Designing a nanobody against a bacterial UBC core domain-containing protein

The target is a bacterial UBC core domain-containing protein, or possibly one domain of it.

Target sequence: MTPEVEIAIAELKQVFAEHKIDVDPEDQGGAYVVVHDLGIGERYTPSQTWVGFTINFQYPRSDVYPHFIDPDIHRFDGAGFGQGISGPINWHNRNAIQISRRSNHWNPTHDTAAIKLLKVLEWIRKQ

The target site combines two helical stretches, I7 to V15 and A114 to K126, with nearby loops. Its hydrophobic V15, I115 and L118 lie among polar and charged residues.

Starting nanobody: EVQLVESGGGLVQAGGSLRLSCVASGITVSGRVLAWYRQPPGNERDWVATILPTRSGYADSVKGRFTVSRDNAKNTLYLQMNSLEPEDTATYYCWDYRKVIWGQGTLVTVSS

Here is the predicted structure of the unmutated complex.
Amino acid sequence: MTPEVEIAIAELKQVFAEHKIDVDPEDQGGAYVVVHDLGIGERYTPSQTWVGFTINFQYPRSDVYPHFIDPDIHRFDGAGFGQGISGPINWHNRNAIQISRRSNHWNPTHDTAAIKLLKVLEWIRKQ
Amino acid sequence: EVQLVESGGGLVQAGGSLRLSCVASGITVSGRVLAWYRQPPGNERDWVATILPTRSGYADSVKGRFTVSRDNAKNTLYLQMNSLEPEDTATYYCWDYRKVIWGQGTLVTVSS
Repeated sequence: MTPEVEIAIAELKQVFAEHKIDVDPEDQGGAYVVVHDLGIGERYTPSQTWVGFTINFQYPRSDVYPHFIDPDIHRFDGAGFGQGISGPINWHNRNAIQISRRSNHWNPTHDTAAIKLLKVLEWIRKQ
Repeated sequence: EVQLVESGGGLVQAGGSLRLSCVASGITVSGRVLAWYRQPPGNERDWVATILPTRSGYADSVKGRFTVSRDNAKNTLYLQMNSLEPEDTATYYCWDYRKVIWGQGTLVTVSS
């Protein structure tokens, strides 16, 4: 992993200290990351999911997206997913639903993998 | 036991400013990952801002208007809120990601 990706992993462990985090190095210096047992709100059943994503070796110059969640997640009201959610798809040996939340104005000095995950979780909960 | 006590809320006109305080006991704010959340009336709690040891992150709805900071000597987290809008009306809570305890919060009402 590049030094910048290692810093991102350390931040994730601080922000999500109460959660299990799996980290698997990516060949070019990035990482595959899974954060477990994240709450996504009462609009979904189950209301918790793992969230997976790849941190690219060019990070922090590159955005962190897409994100992936448990394919067993459904809206509690039975409605289909809206735009930006698709699948199922295979990501890093996991069956998953893809969350495509590209940042409009990614700022390498302020935006991190941990902050991005917080933003994605906020977005999911509002859907 | 950990306590986080929010204060500084009140009634303010749109365009105005407020500074919220969160006094911590049972934990040290220095180097700790802390956050502000808000709960608008009749809604779920929304993430507002997170402070990390070396940087801060903000929800898109508040970016550029709100600033999170800490005073280690006072063991206090701050949220400076500028250019307030009626949509910022909510009860504001500070949060320690390692604990699952919410205080009573501090109510901010922004009038048009």

Numbering is sequential along each chain rather than by antibody convention, and residues below are the nanobody's unless marked as the target's. All structures and binding effects here, however plausible, are computed rather than measured.

Initially, framework W47, CDR1 V33, CDR2 T50 and L52, and CDR3 Y97 cover those hydrophobic residues, while framework E44 and D46 form salt bridges with target R125 and K126. Each step modifies the running best, beginning with this design.

1. Problem: What does V33Y/P53G/G57A/A59R do? Solution: The variant ranks far lower. V33 originally rests against target Q14 and V15, while the three CDR2 positions make little contact. Tyrosine may crowd the helix, but the variant cannot be placed reliably, and no single substitution can be blamed.

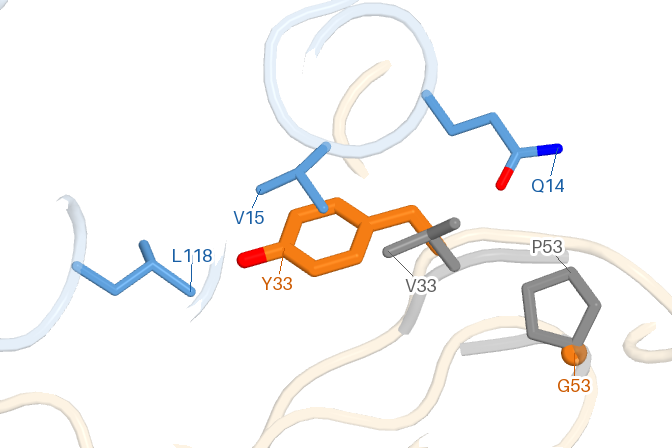
V33Y/P53G overlaid on the earlier pose near target Q14, V15 and L118, with old side chains gray, new ones orange and target residues blue. The close-ups each come from a single predicted structure, whose polar contacts are dashed; some don't hold up in repeat predictions, and the text doesn't count them.

2. Problem: How does T50G fare alone? Solution: It is predicted to bind far worse. Glycine removes a CDR2 side chain that lies against target I115 and L118, and no dependable pose remains. The starting design, at least, seems to need that support.

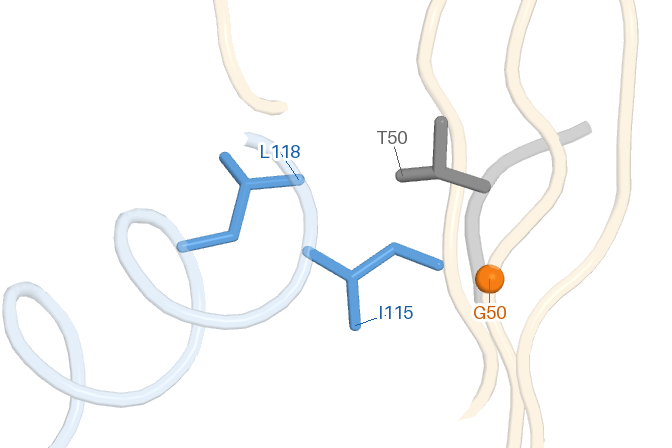
T50G beside target I115 and L118.

3. Problem: What about T50G/L52Y/G57W/Y58H, all in CDR2? Solution: The modelled interface deteriorates sharply, leaving the pose uncertain. T50 and L52 both contacted target I115, which G57 grazed. Large rings may fit poorly there, though T50G could explain the loss by itself.

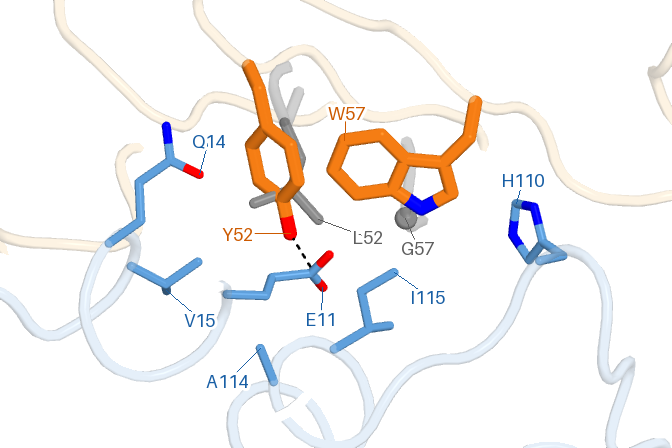
L52Y/G57W near target E11, V15, H110 and I115.

4. Problem: What follows from R55G in CDR2? Solution: The design ranks far higher and becomes the running best. Arginine formed a salt bridge with target E11 and leaned on target T112, whereas glycine makes only glancing contacts. However, L52 now meets target E11, and T54 hydrogen-bonds to it. Removing the long side chain probably lets the loop settle against the helix.

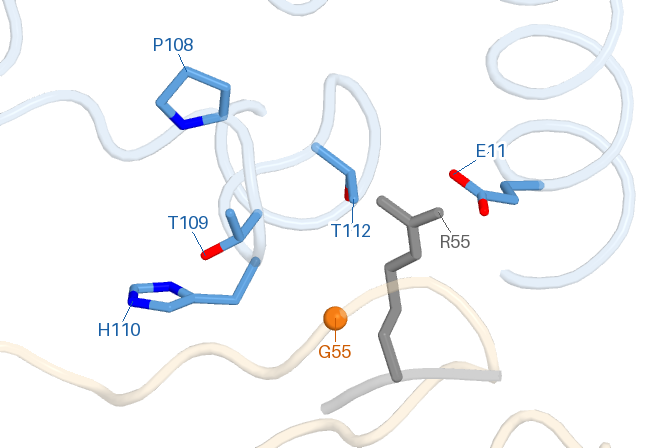
R55G near target E11, H110 and T112.

5. Problem: How does T54R/S56L/Y97L/V100H compare? Solution: It ranks lower. R54 replaces a hydrogen bond to target E11 with a salt bridge and reaches target I7, while L56 bonds backbone to backbone with target H110. Both CDR3 positions keep their partners, but L52 loses target E11. The added contacts bring no net benefit, and the cause is unresolved.

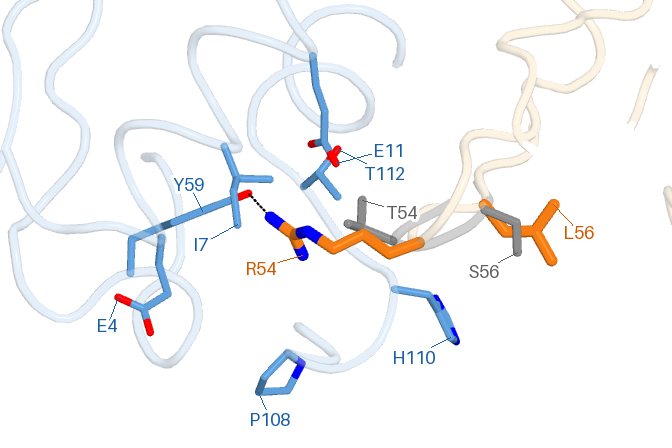
T54R/S56L near target I7, E11 and H110.

6. Problem: What happens with S56I/G57L/Y97M/V100Y? Solution: Predicted binding is far worse. S56 and G57 skimmed target I115, while Y97 and V100 met target V15 and E18, respectively. Extra CDR2 bulk may obstruct a close approach, but there is no trustworthy pose to confirm it.

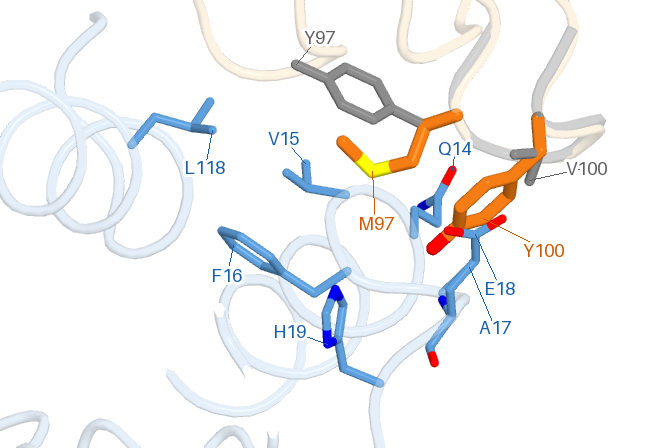
Y97M/V100Y overlaid on the earlier pose near target V15, E18 and L118.

7. Problem: Where does V33H/T54R rank? Solution: It ranks higher, and both substitutions carry forward. H33 keeps valine's contact with target Q14, and L52 gains target V15. R54 gives up threonine's hydrogen bond to target E11 and only brushes the surface. Histidine may suit its polar neighbor, and arginine the nearby negative charge, but this step cannot separate them.

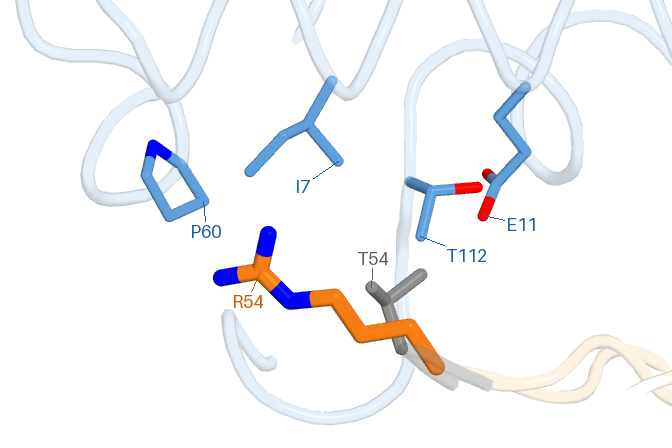
T54R near target I7, E11 and T112.

8. Problem: What is the effect of H33Y/G57S? Solution: The modelled interface deteriorates greatly, with no reliable placement. H33 sat against target Q14, and G57 lightly touched target I115 and K119. Both replacements are larger, so crowding at either position is plausible.

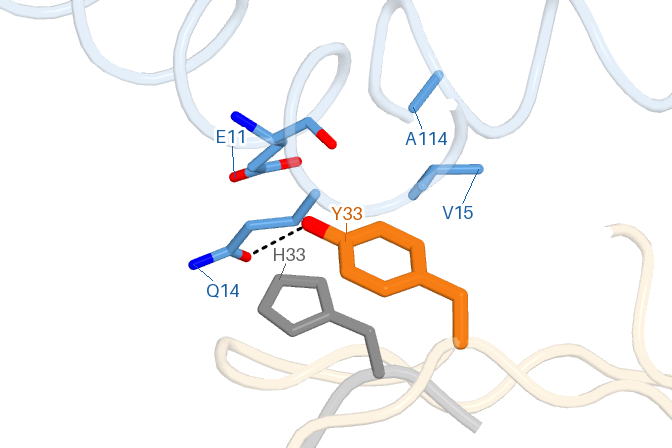
H33Y near target E11, Q14 and V15.

9. Problem: Does V100Q in CDR3 change anything? Solution: Yes, it is predicted to bind worse. Valine rests on target E18, whereas glutamine only grazes target A17 and E18. The flexible polar chain seems to pack less well in this design.

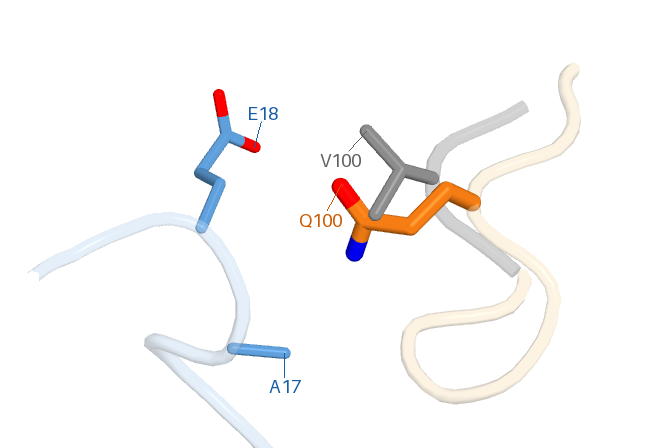
V100Q beside target A17 and E18.

10. Problem: How does the CDR3 pair R98S/V100Q do? Solution: It ranks below the running best. S98 hydrogen-bonds to target Q14, which arginine scarcely reached, and Q100 retains contact with target E18. Framework R45 loses its backbone hydrogen bond to target R125, which may offset the gain.

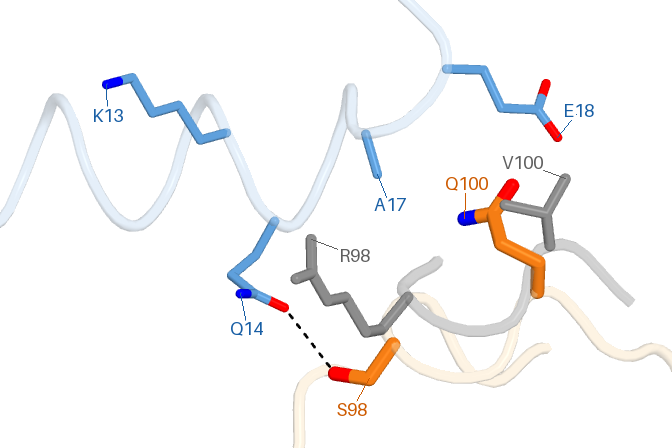
R98S/V100Q near target Q14, A17 and E18.

11. Problem: What comes of H33V/R54T/S56T/Y97F? Solution: This variant ranks far lower. T54 regains its hydrogen bond to target E11, and the other three positions keep their partners. Elsewhere, L52 loses target V15 and R45 loses its bond to target R125, suggesting a less favorable seating overall.

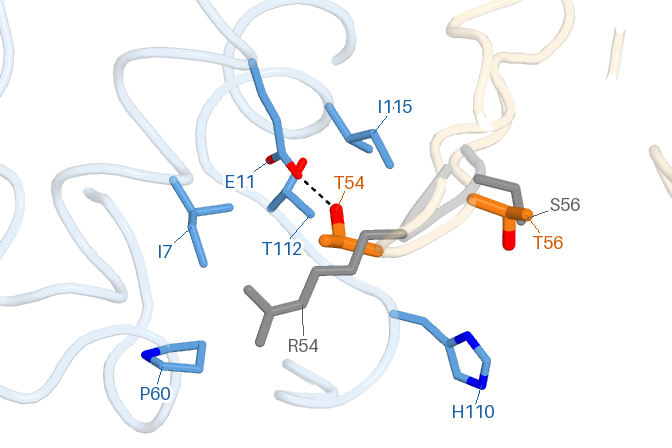
R54T/S56T near target I7, E11 and H110.

12. Problem: How does L52R/R98Y perform? Solution: It is predicted to bind far worse and has no credible pose. L52 spanned target E11, V15 and I115, while R98 hardly touched target Q14. Placing a charge between two hydrophobic target residues is the likelier cause, though it is not isolated here.

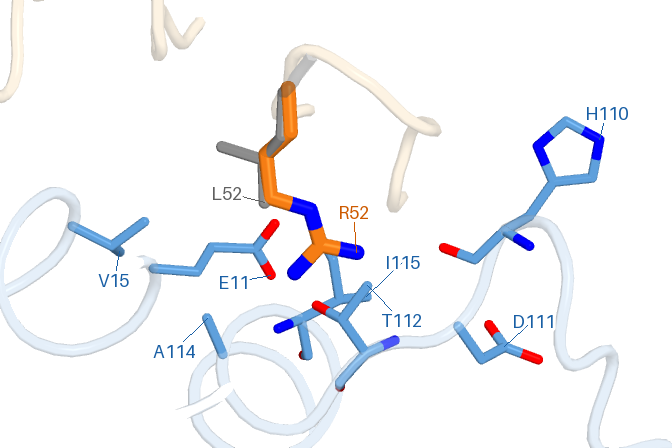
L52R overlaid on the earlier pose near target E11, V15 and I115.

13. Problem: What does T50S/L52R/G57N/A59G bring? Solution: The modelled interface deteriorates severely. These CDR2 substitutions trim T50 beside target I115 and L118, remove the A59 methyl beside target E122, charge position 52 and enlarge position 57. Any could contribute, since the new contacts cannot be assigned.

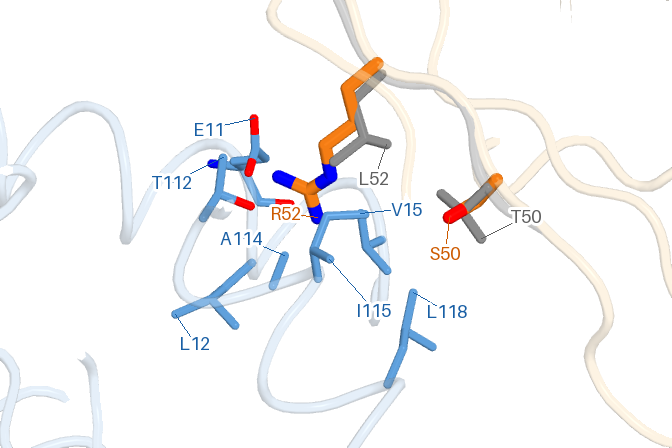
T50S/L52R overlaid on the earlier pose near target V15, I115 and L118.

14. Problem: How does H33V/G55S fare? Solution: It ranks lower. V33 still meets target Q14, and S55 sits more firmly on target H110 than glycine did. But L52 loses target E11 and V15, and W47 loses target E122. Contact with the loop apparently does not repay losses on the helices.

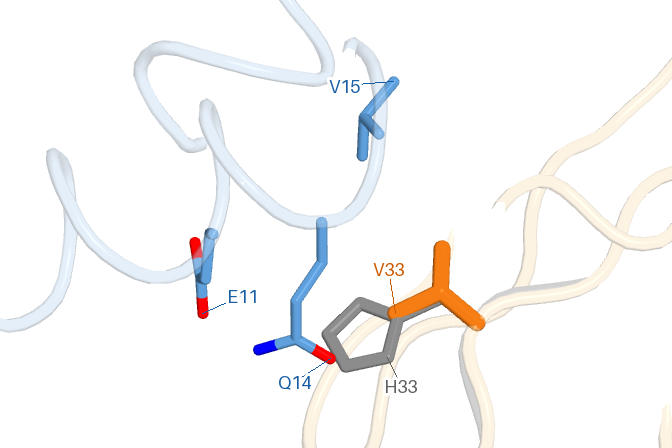
H33V beside target E11, Q14 and V15.

15. Problem: What happens with T50G/P53I/R98Q/V100Q? Solution: The modelled interface improves, making this the running best. G50 gives up most of threonine's contact with target I115 and L118, I53 has no steady partner, and the contacts at 98 and 100 are unchanged. Meanwhile, H33 gains a hydrogen bond to target Q14 and contact with target V15, and E44 reaches target G41. Replacing proline and adding glycine may reshape CDR2, but no substitution earns individual credit. T50G and V100Q each ranked lower alone, so their effects appear to depend on context.

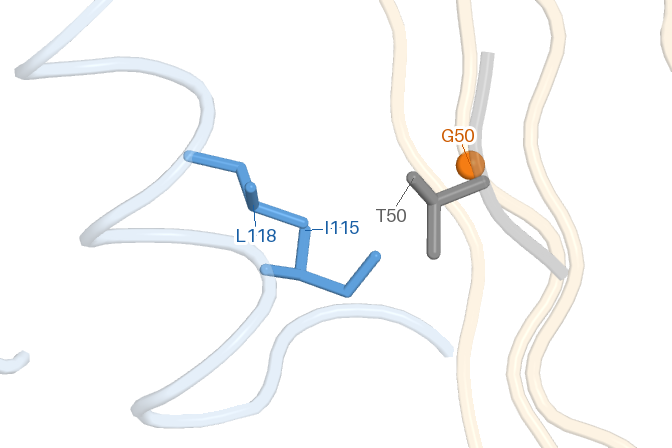
T50G with target I115 and L118.

16. Problem: Where does G50L/L52T/G57S/Y97F land? Solution: It ranks far lower, with no convincing pose. L52 and Y97 each bridged the two target helices. Shortening the first, removing the second's hydroxyl, or adding bulk at the glycines near target I115 could each disturb the fit.

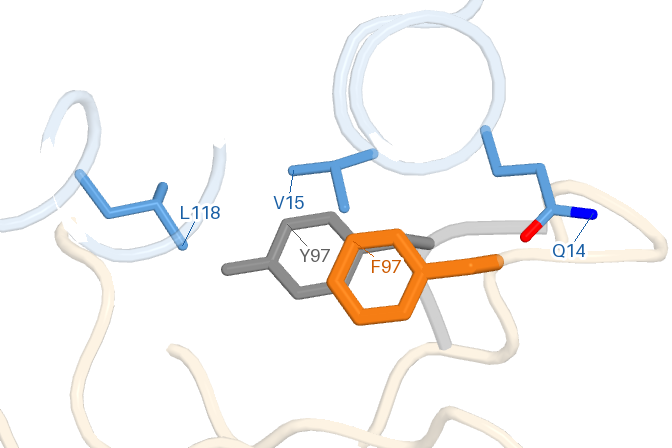
Y97F near target Q14, V15 and L118.

17. Problem: What does R54M do in CDR2? Solution: The design is predicted to bind far worse. Methionine keeps the contact with target I7 and even adds packing and a backbone hydrogen bond with target E11. Contacts alone do not explain the drop; arginine's positive charge near that glutamate may matter.

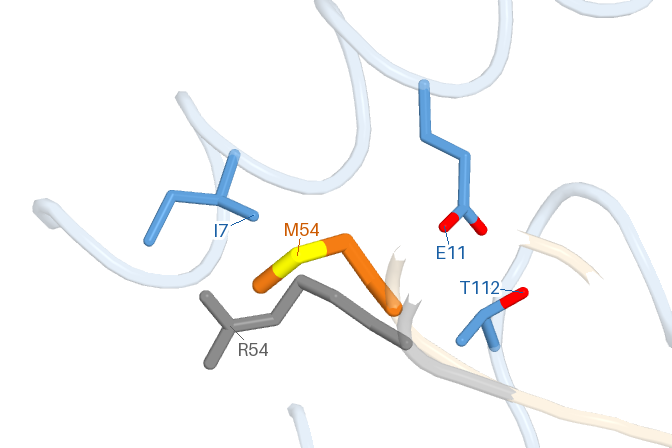
R54M near target I7, E11 and T112.

18. Problem: How about L52K? Solution: It ranks far lower and cannot be placed with confidence. Leucine touched target E11, V15 and I115. Although lysine could in principle pair with the glutamate, burying its charge beside the other two is probably too costly.

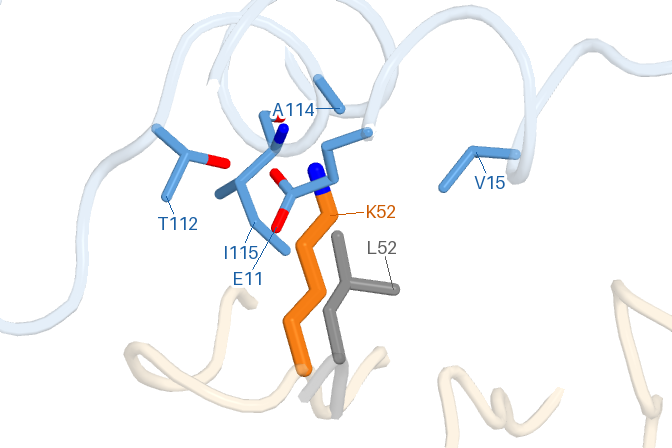
L52K overlaid on the earlier pose near target E11, V15 and I115.

19. Problem: What results from H33V/R54T? Solution: The modelled interface deteriorates markedly. V33 loses histidine's hydrogen bond to target Q14 and its contact with target V15. T54 trades target I7 for a backbone hydrogen bond to target E11, and E44 leaves target G41 and E42. New hydrogen bonds from I53 and Q100 apparently cannot compensate.

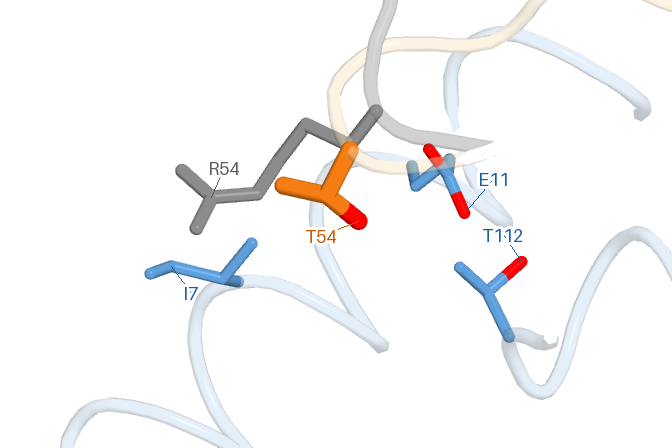
R54T near target I7, E11 and T112.

The overall best is the design from step 15. It carries V33H/T50G/P53I/T54R/R55G/R98Q/V100Q, has a confidently modelled interface, and is predicted to bind far better than the start.

Final nanobody: EVQLVESGGGLVQAGGSLRLSCVASGITVSGRHLAWYRQPPGNERDWVAGILIRGSGYADSVKGRFTVSRDNAKNTLYLQMNSLEPEDTATYYCWDYQKQIWGQGTLVTVSS

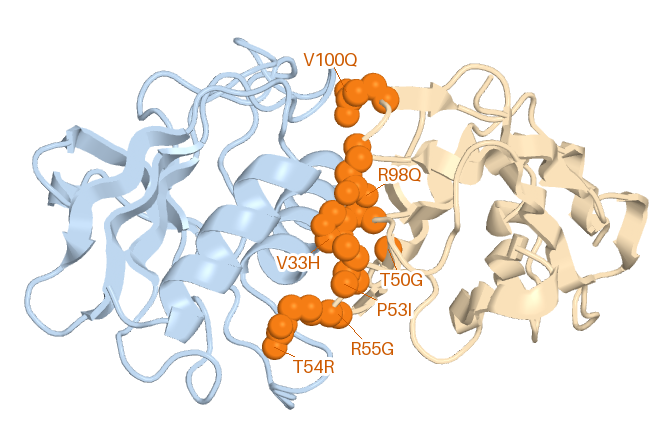
The final complex, with the target pale blue, the nanobody pale orange and side chains that differ from the start as orange spheres.

The predictions favor hydrophobic cover for target V15, I115 and L118, supplied by W47, L52 and Y97. Around this core they favor histidine at 33 beside target Q14, arginine at 54 near target I7 and E11, and glycine at 55. The S56 backbone holds target H110, while acidic E44 and D46 pair with target R125 and K126, although no step tests the framework.

They disfavor positive charge at 52 and methionine at 54. Every variant that enlarges G57 or replaces Y97 also ranks lower, though always alongside other substitutions. Glycine at 50 and glutamine at 100 are favored only as part of a combination, and an extra hydrogen bond or salt bridge is no assurance of better predicted binding.